Side-chain edits in a minibinder against a Flexivirga DUF3024 protein

The site on this DUF3024 domain-containing protein from Flexivirga mixes aromatic rings with acidic and basic side chains. A binder must therefore cover nonpolar surface while accommodating charges that are costly to remove from water. All structures and binding effects below were computed rather than measured, and experiments might show otherwise.

Target sequence: MVWRRKIPETDVARLQRWCDSKVPPGARHEVRIEYHIRGAFVTLCESRPHWSGDGGWTHRKFFQLRYYEDERQWGLYYYKPYTDRWGRYARGGVHSGSMVQMLEEVDFNSGRIFSDRF

Starting design, 89 residues: NSGVDPSDLLTLAPARLKSGEFVEVSLYGDAVEVMVGDRKVAEIPYPDEKARDEAVKILKENPREIIRDVVKRLGFDPETIVSINLAVV

Here is the predicted structure of the unmutated complex.
Amino acid sequence: MVWRRKIPETDVARLQRWCDSKVPPGARHEVRIEYHIRGAFVTLCESRPHWSGDGGWTHRKFFQLRYYEDERQWGLYYYKPYTDRWGRYARGGVHSGSMVQMLEEVDFNSGRIFSDRF
Amino acid sequence: NSGVDPSDLLTLAPARLKSGEFVEVSLYGDAVEVMVGDRKVAEIPYPDEKARDEAVKILKENPREIIRDVVKRLGFDPETIVSINLAVV
Repeated sequence: MVWRRKIPETDVARLQRWCDSKVPPGARHEVRIEYHIRGAFVTLCESRPHWSGDGGWTHRKFFQLRYYEDERQWGLYYYKPYTDRWGRYARGGVHSGSMVQMLEEVDFNSGRIFSDRF
Repeated sequence: NSGVDPSDLLTLAPARLKSGEFVEVSLYGDAVEVMVGDRKVAEIPYPDEKARDEAVKILKENPREIIRDVVKRLGFDPETIVSINLAVV
């Protein structure tokens, strides 16, 4: 049984709006920013149609948000593709905060740590 | 469901020290990872799925004790821990 942590519904709504804002409506057949929630973990992927044109999609891990219930704050993690692991984001001294603050760090994309394309 | 494997990360417990260091224990589907800041200091594969499930259970049940032990084994003073968090699946 998946153990379920309470994450704020308003933060999920903010995340959805952020994801939608990254892709113009006319481009959703070519690229999407999607999220998957599992307990306190929220994994963000860039999804694109499979190159073969078979109707499938590929999903590239982008960043991950982890909710710290005791502090009521989010941690931000970047994807390390060579090891298939996450690194803790702490650039500029920002290592935890609100959902808005974390998404602002991703938008800033200091050192292109999250994506070269966004 | 989207090609992302959410079972890759099962449970983690970060600890913040007075020094500003973070010590983080992450239970992935195939191994335990221990981080100090952004530096990986250990990666310990599970011998089998039973060991993985037991490790997840132990960390969920005793996060403070496990994290204090890890901090001590890494050569930090567990009395300098200012916060311990637990994120679970």

Each variant was made from the working design, the best one so far, and compared with it. Edits always refer to the binder.

I84V shortened a strand residue that only grazed target D70. The modelled interaction got weaker. The variant had no reliable binding pose, and so marginal a contact did not explain the loss.

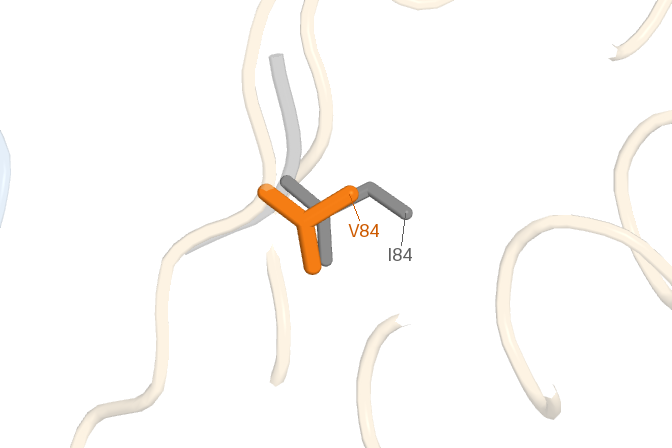
The I84V site, with no target residue near enough to draw; close-ups show old side chains in gray, new ones in orange and target residues in blue. Throughout, dashed lines are the polar contacts of just the one model drawn; the discussion ignores those that don't recur across predictions.

E33R reversed the charge of a strand residue at the fringe of target R85 and W86. It was predicted to weaken binding. The binder could not be placed with confidence, possibly because the new arginine repelled target R85.

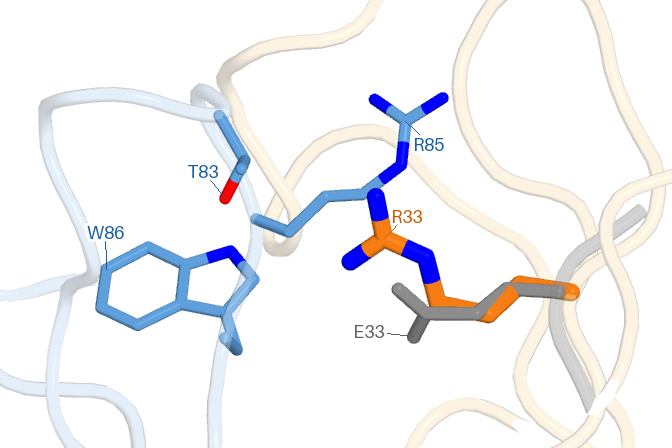
E33R, laid onto the earlier design's pose, with target T83, R85 and W86.

P14W+N85R replaced a strand proline resting on target Y68 and a loop asparagine that touched the same ring and hydrogen-bonded to target E71. Predicted binding weakened. No dependable pose emerged, and either larger side chain could have been responsible.

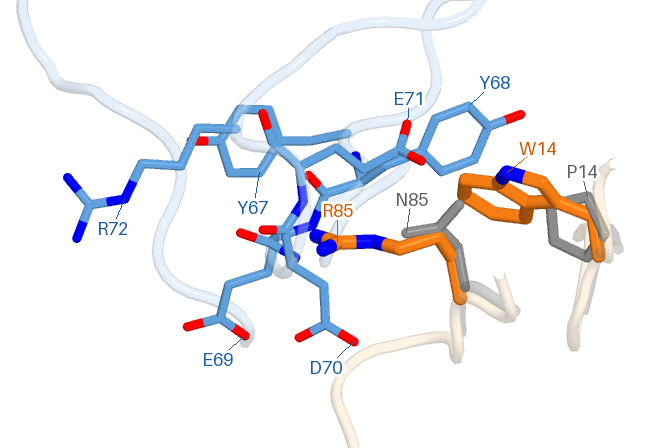
P14W+N85R, laid onto the earlier design's pose, with target Y68, D70 and E71 among the residues drawn.

V89A trimmed the binder's C-terminal residue, which lay against target R38 and F41. The modelled interaction became much stronger, and this variant became the working design. Alanine kept both contacts, suggesting that a methyl group fitted this spot more easily than branched valine.

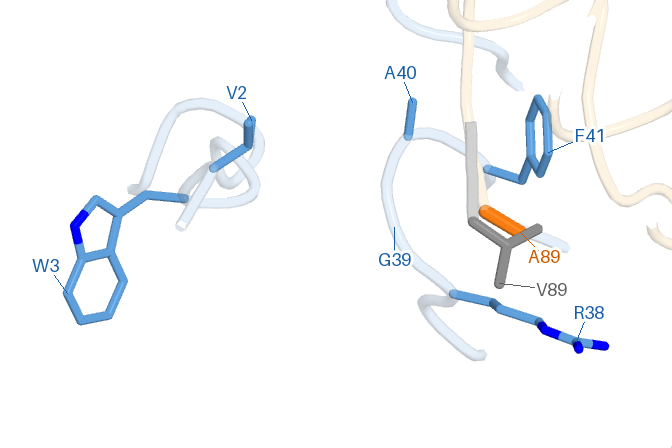
V89A beside target R38, G39, A40 and F41.

P14K put lysine in place of the proline against target Y68. Predicted binding fell sharply, and the edit was dropped. The pose was uncertain, but a flexible, charged chain was plausibly a poor substitute for a compact ring against an aromatic surface.

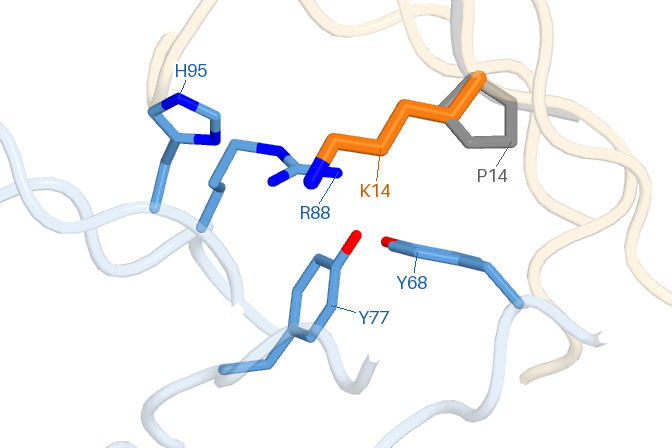
P14K, laid onto the earlier design's pose, with target Y68, Y77, R88 and H95.

D30E lengthened a loop aspartate that formed a salt bridge with target R85. The modelled interaction weakened. The bridge survived and binder R64 gained another with target D70, but binder S7, L12 and Y28 lost packing against target D84, F41 and W86, respectively. Accommodating the extra methylene may have shifted the binder.

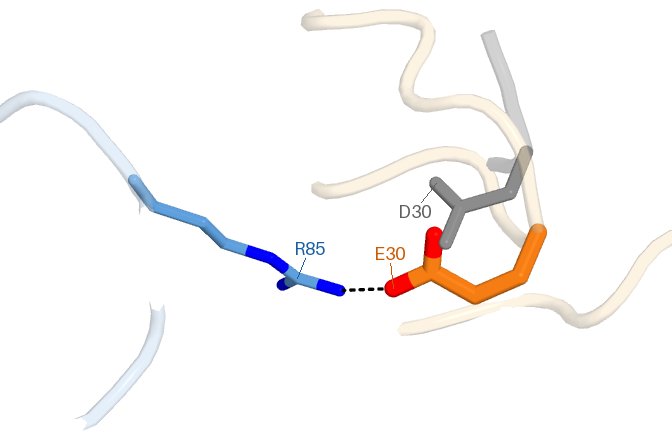
D30E beside target R85.

Y28F removed the hydroxyl from a strand tyrosine lying against target R85 and W86. This was predicted to weaken binding greatly, and left no trustworthy pose. The tyrosine had hydrogen-bonded to the backbone of target W86 in the starting design, hinting at a polar role, although that bond was not evident in the working design.

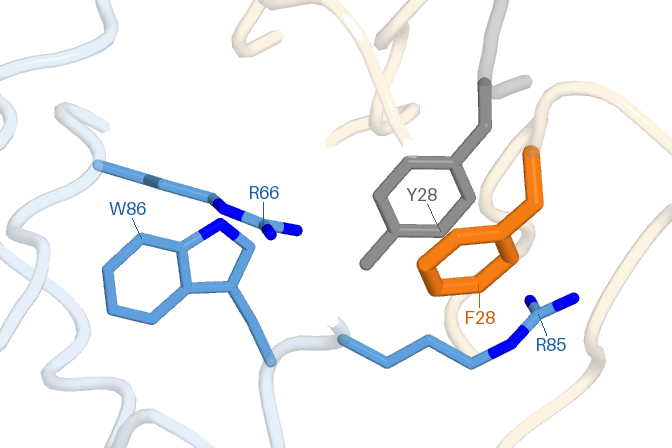
Y28F with target R66, R85 and W86.

S7W+E33W replaced a loop serine hydrogen-bonded to target D84 and the glutamate that by now formed a salt bridge with target R85. The modelled interaction got much weaker, with no clear binding arrangement. Bulky rings probably suited one or both polar sites poorly, but their effects could not be separated.

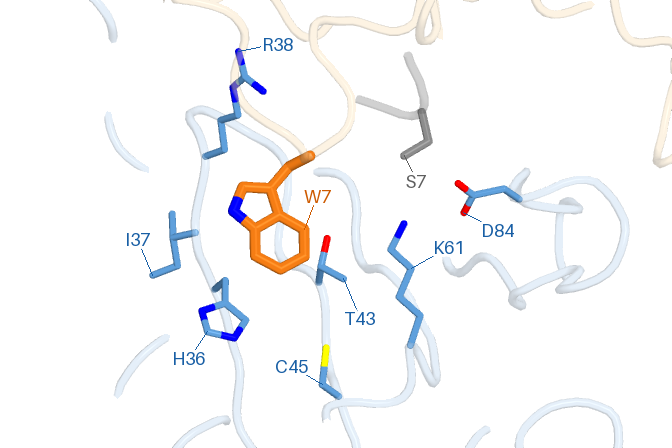
S7W, laid onto the earlier design's pose, with target residues including R38, K61 and D84.

L12M exchanged a strand leucine that contacted target F41 and R66. Predicted binding strengthened markedly, and the edit joined V89A in the working design. Methionine had the same partners, so its unbranched, flexible chain may simply have conformed to them better.

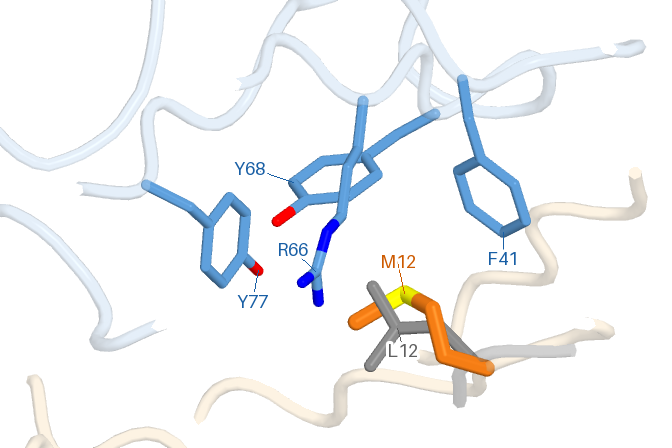
L12M with target F41, R66, Y68 and Y77.

K57E+P63Y changed two helix residues, neither in steady contact with the target. The modelled interaction got stronger, and both edits were carried forward. Binder E57 still had no lasting partner, whereas Y63 lay against target D70 and hydrogen-bonded to it. Binder R64 also formed a salt bridge with that aspartate, and binder D38 gained hydrogen bonds with target Y78 and K80. The new contacts, or removal of a proline from the helix, could have helped, but neither edit was tested alone.

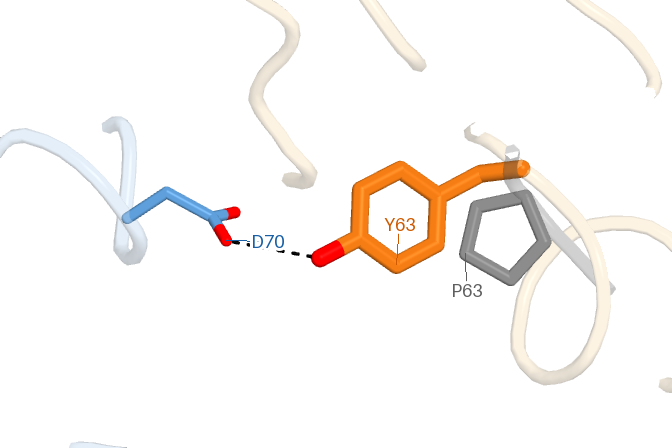
P63Y beside target D70.

S7R+L9Y altered the serine bonded to target D84 and a loop leucine touching target F41 and R66. The pair was predicted to weaken binding. The arginine made a salt bridge with target D84, but the tyrosine lacked the contact with target R66, and binder D8 switched its salt bridge from target R38 to K61. Rearranging this loop may have cost more than the added ion pair supplied.

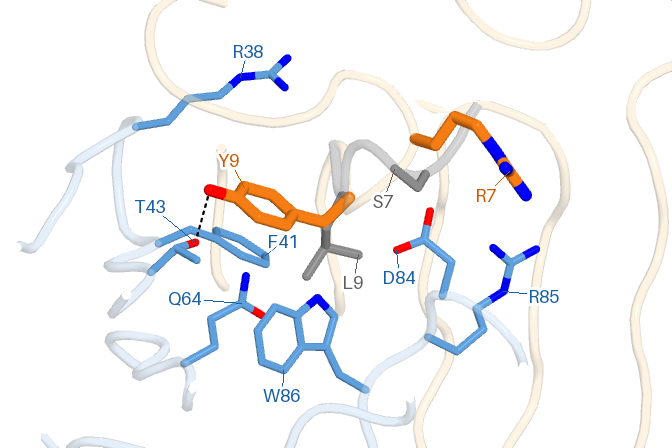
S7R+L9Y with target residues including R38, F41, D84 and W86.

E33R was made again, this time with the glutamate paired to target R85. The modelled interaction became far weaker. The new arginine sat near target R85, probably turning attraction into repulsion, and hydrogen bonds from binder S7 to target D84 and binder E24 to target Y77 disappeared.

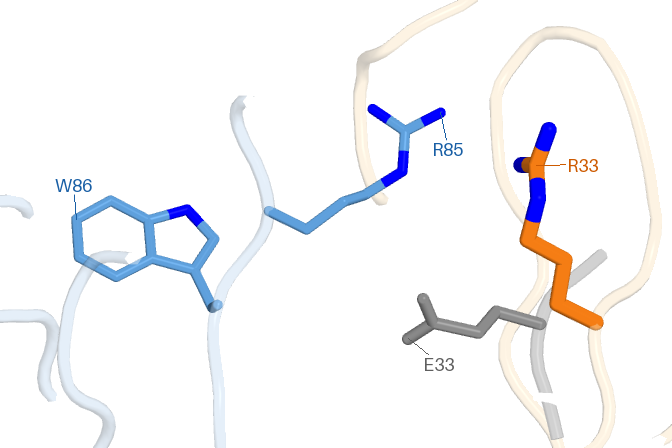
E33R beside target R85 and W86.

L9F placed an aromatic ring where leucine met target F41 and R66. Predicted binding dropped steeply. Phenylalanine kept both partners and reached target W86, and new salt bridges formed elsewhere. However, backbone hydrogen bonds from binder D38 to target K80 and binder L86 to target E69 were lost, suggesting that the larger ring disturbed how the binder sat.

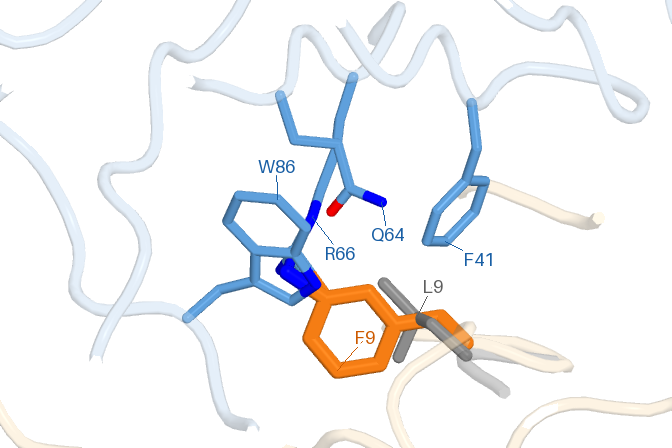
L9F with target F41, Q64, R66 and W86.

I84F enlarged the isoleucine that brushed target D70. The result was a weaker modelled interaction. The ring hardly engaged the target either, while neighboring binder N85 and L86 lost hydrogen bonds with target D70. Since valine had also fared worse, isoleucine's shape may have helped position the adjoining loop.

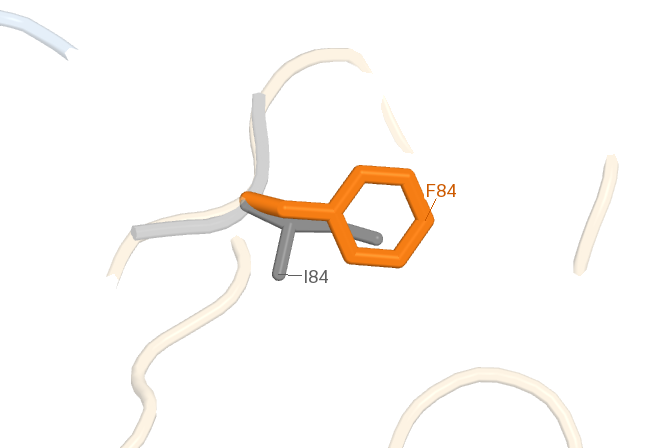
The I84F site, with no target residue near enough to draw.

E33R+N85H changed the glutamate paired with target R85 and the asparagine that touched target Y68 and hydrogen-bonded to target D70 and E71. Binding was predicted to be much weaker. Like charges again met at target R85, and histidine kept the asparagine's packing without its hydrogen bonds. Because E33R alone had caused a large loss, histidine's share remained unclear.

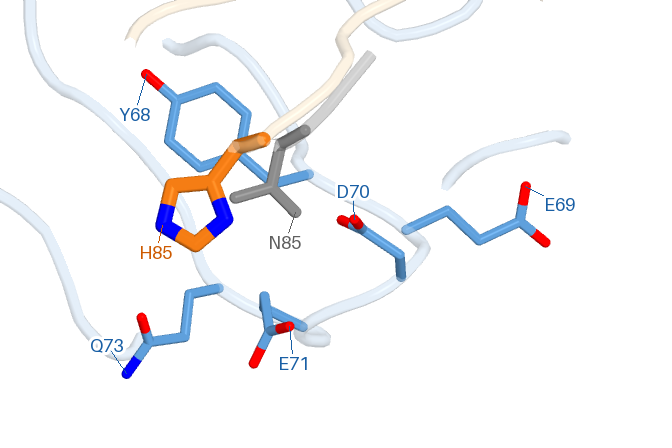
N85H with target Y68, E69, D70, E71 and Q73.

A89Y enlarged the terminal alanine against target R38 and F41. The modelled interaction got weaker. Tyrosine retained both contacts and added a hydrogen bond to target R38, but binder D38 lost its hold on target Y78. As with valine, extra bulk here seemed to compromise the overall fit.

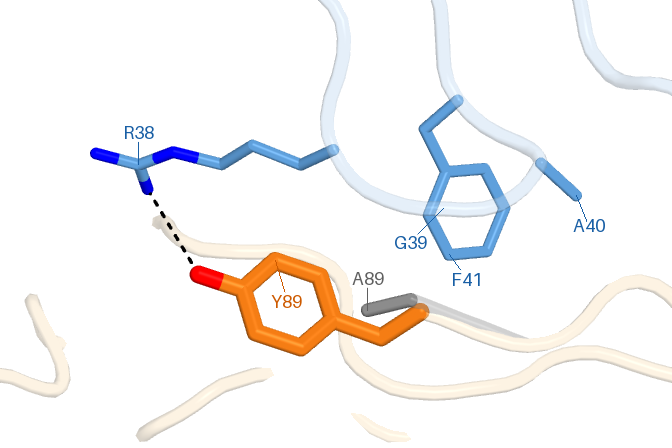
A89Y with target R38, G39, A40 and F41.

T11V+A87L replaced a strand threonine that skimmed target F41 and a loop alanine resting on that ring. Predicted binding was essentially unchanged, and neither edit was kept. Valine made no steady contact, while leucine spread across target A40, F41, R66, Y67 and Y68, and binder R16 gained polar contacts. Losses elsewhere, including the hydrogen bond from binder Y63 to target D70, may have offset these gains.

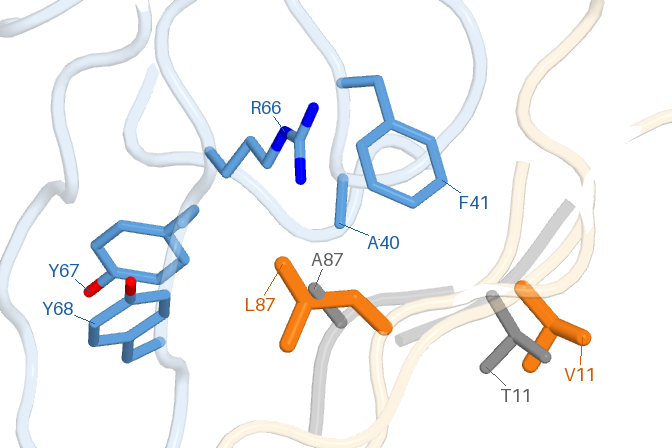
T11V+A87L with target A40, F41, R66, Y67 and Y68.

The best design overall carried L12M+K57E+P63Y+V89A. It had a confidently modelled interface and was predicted to bind much more strongly than the start.

Final sequence: NSGVDPSDLLTMAPARLKSGEFVEVSLYGDAVEVMVGDRKVAEIPYPDEKARDEAVEILKENYREIIRDVVKRLGFDPETIVSINLAVA

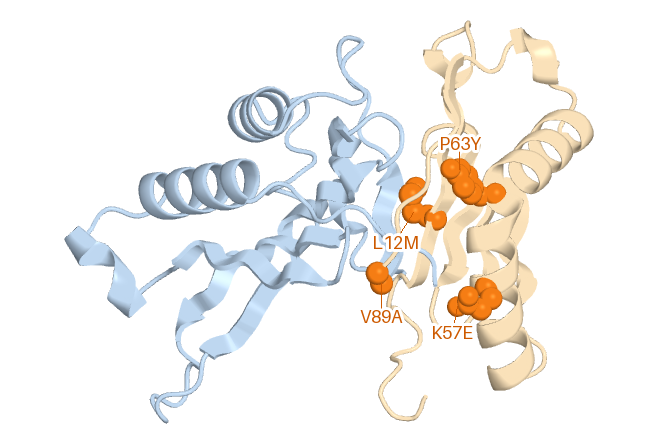
The final complex, with the target in pale blue, the binder in pale orange and side chains that differ from the start as orange spheres.

Against this target, the predictions favored closely fitted nonpolar side chains around target F41: leucine at binder position 9, methionine at 12 and alanine at 89. They also favored keeping binder P14 against target Y68, Y28 with its hydroxyl against target R85 and W86, and isoleucine at binder position 84. The preferred polar arrangement set binder D30, E33 and E43 around target R85, binder S7 at target D84, and binder Y63, R64 and N85 along the acidic target loop bearing D70 and E71, with backbone hydrogen bonds from binder L86 and V88 to target E69 and A40. The predictions argued against positive charge at binder position 33, a longer acid at 30 and aromatic bulk at 9, 84 or 89, and against adding a local contact at the expense of hydrogen bonds elsewhere.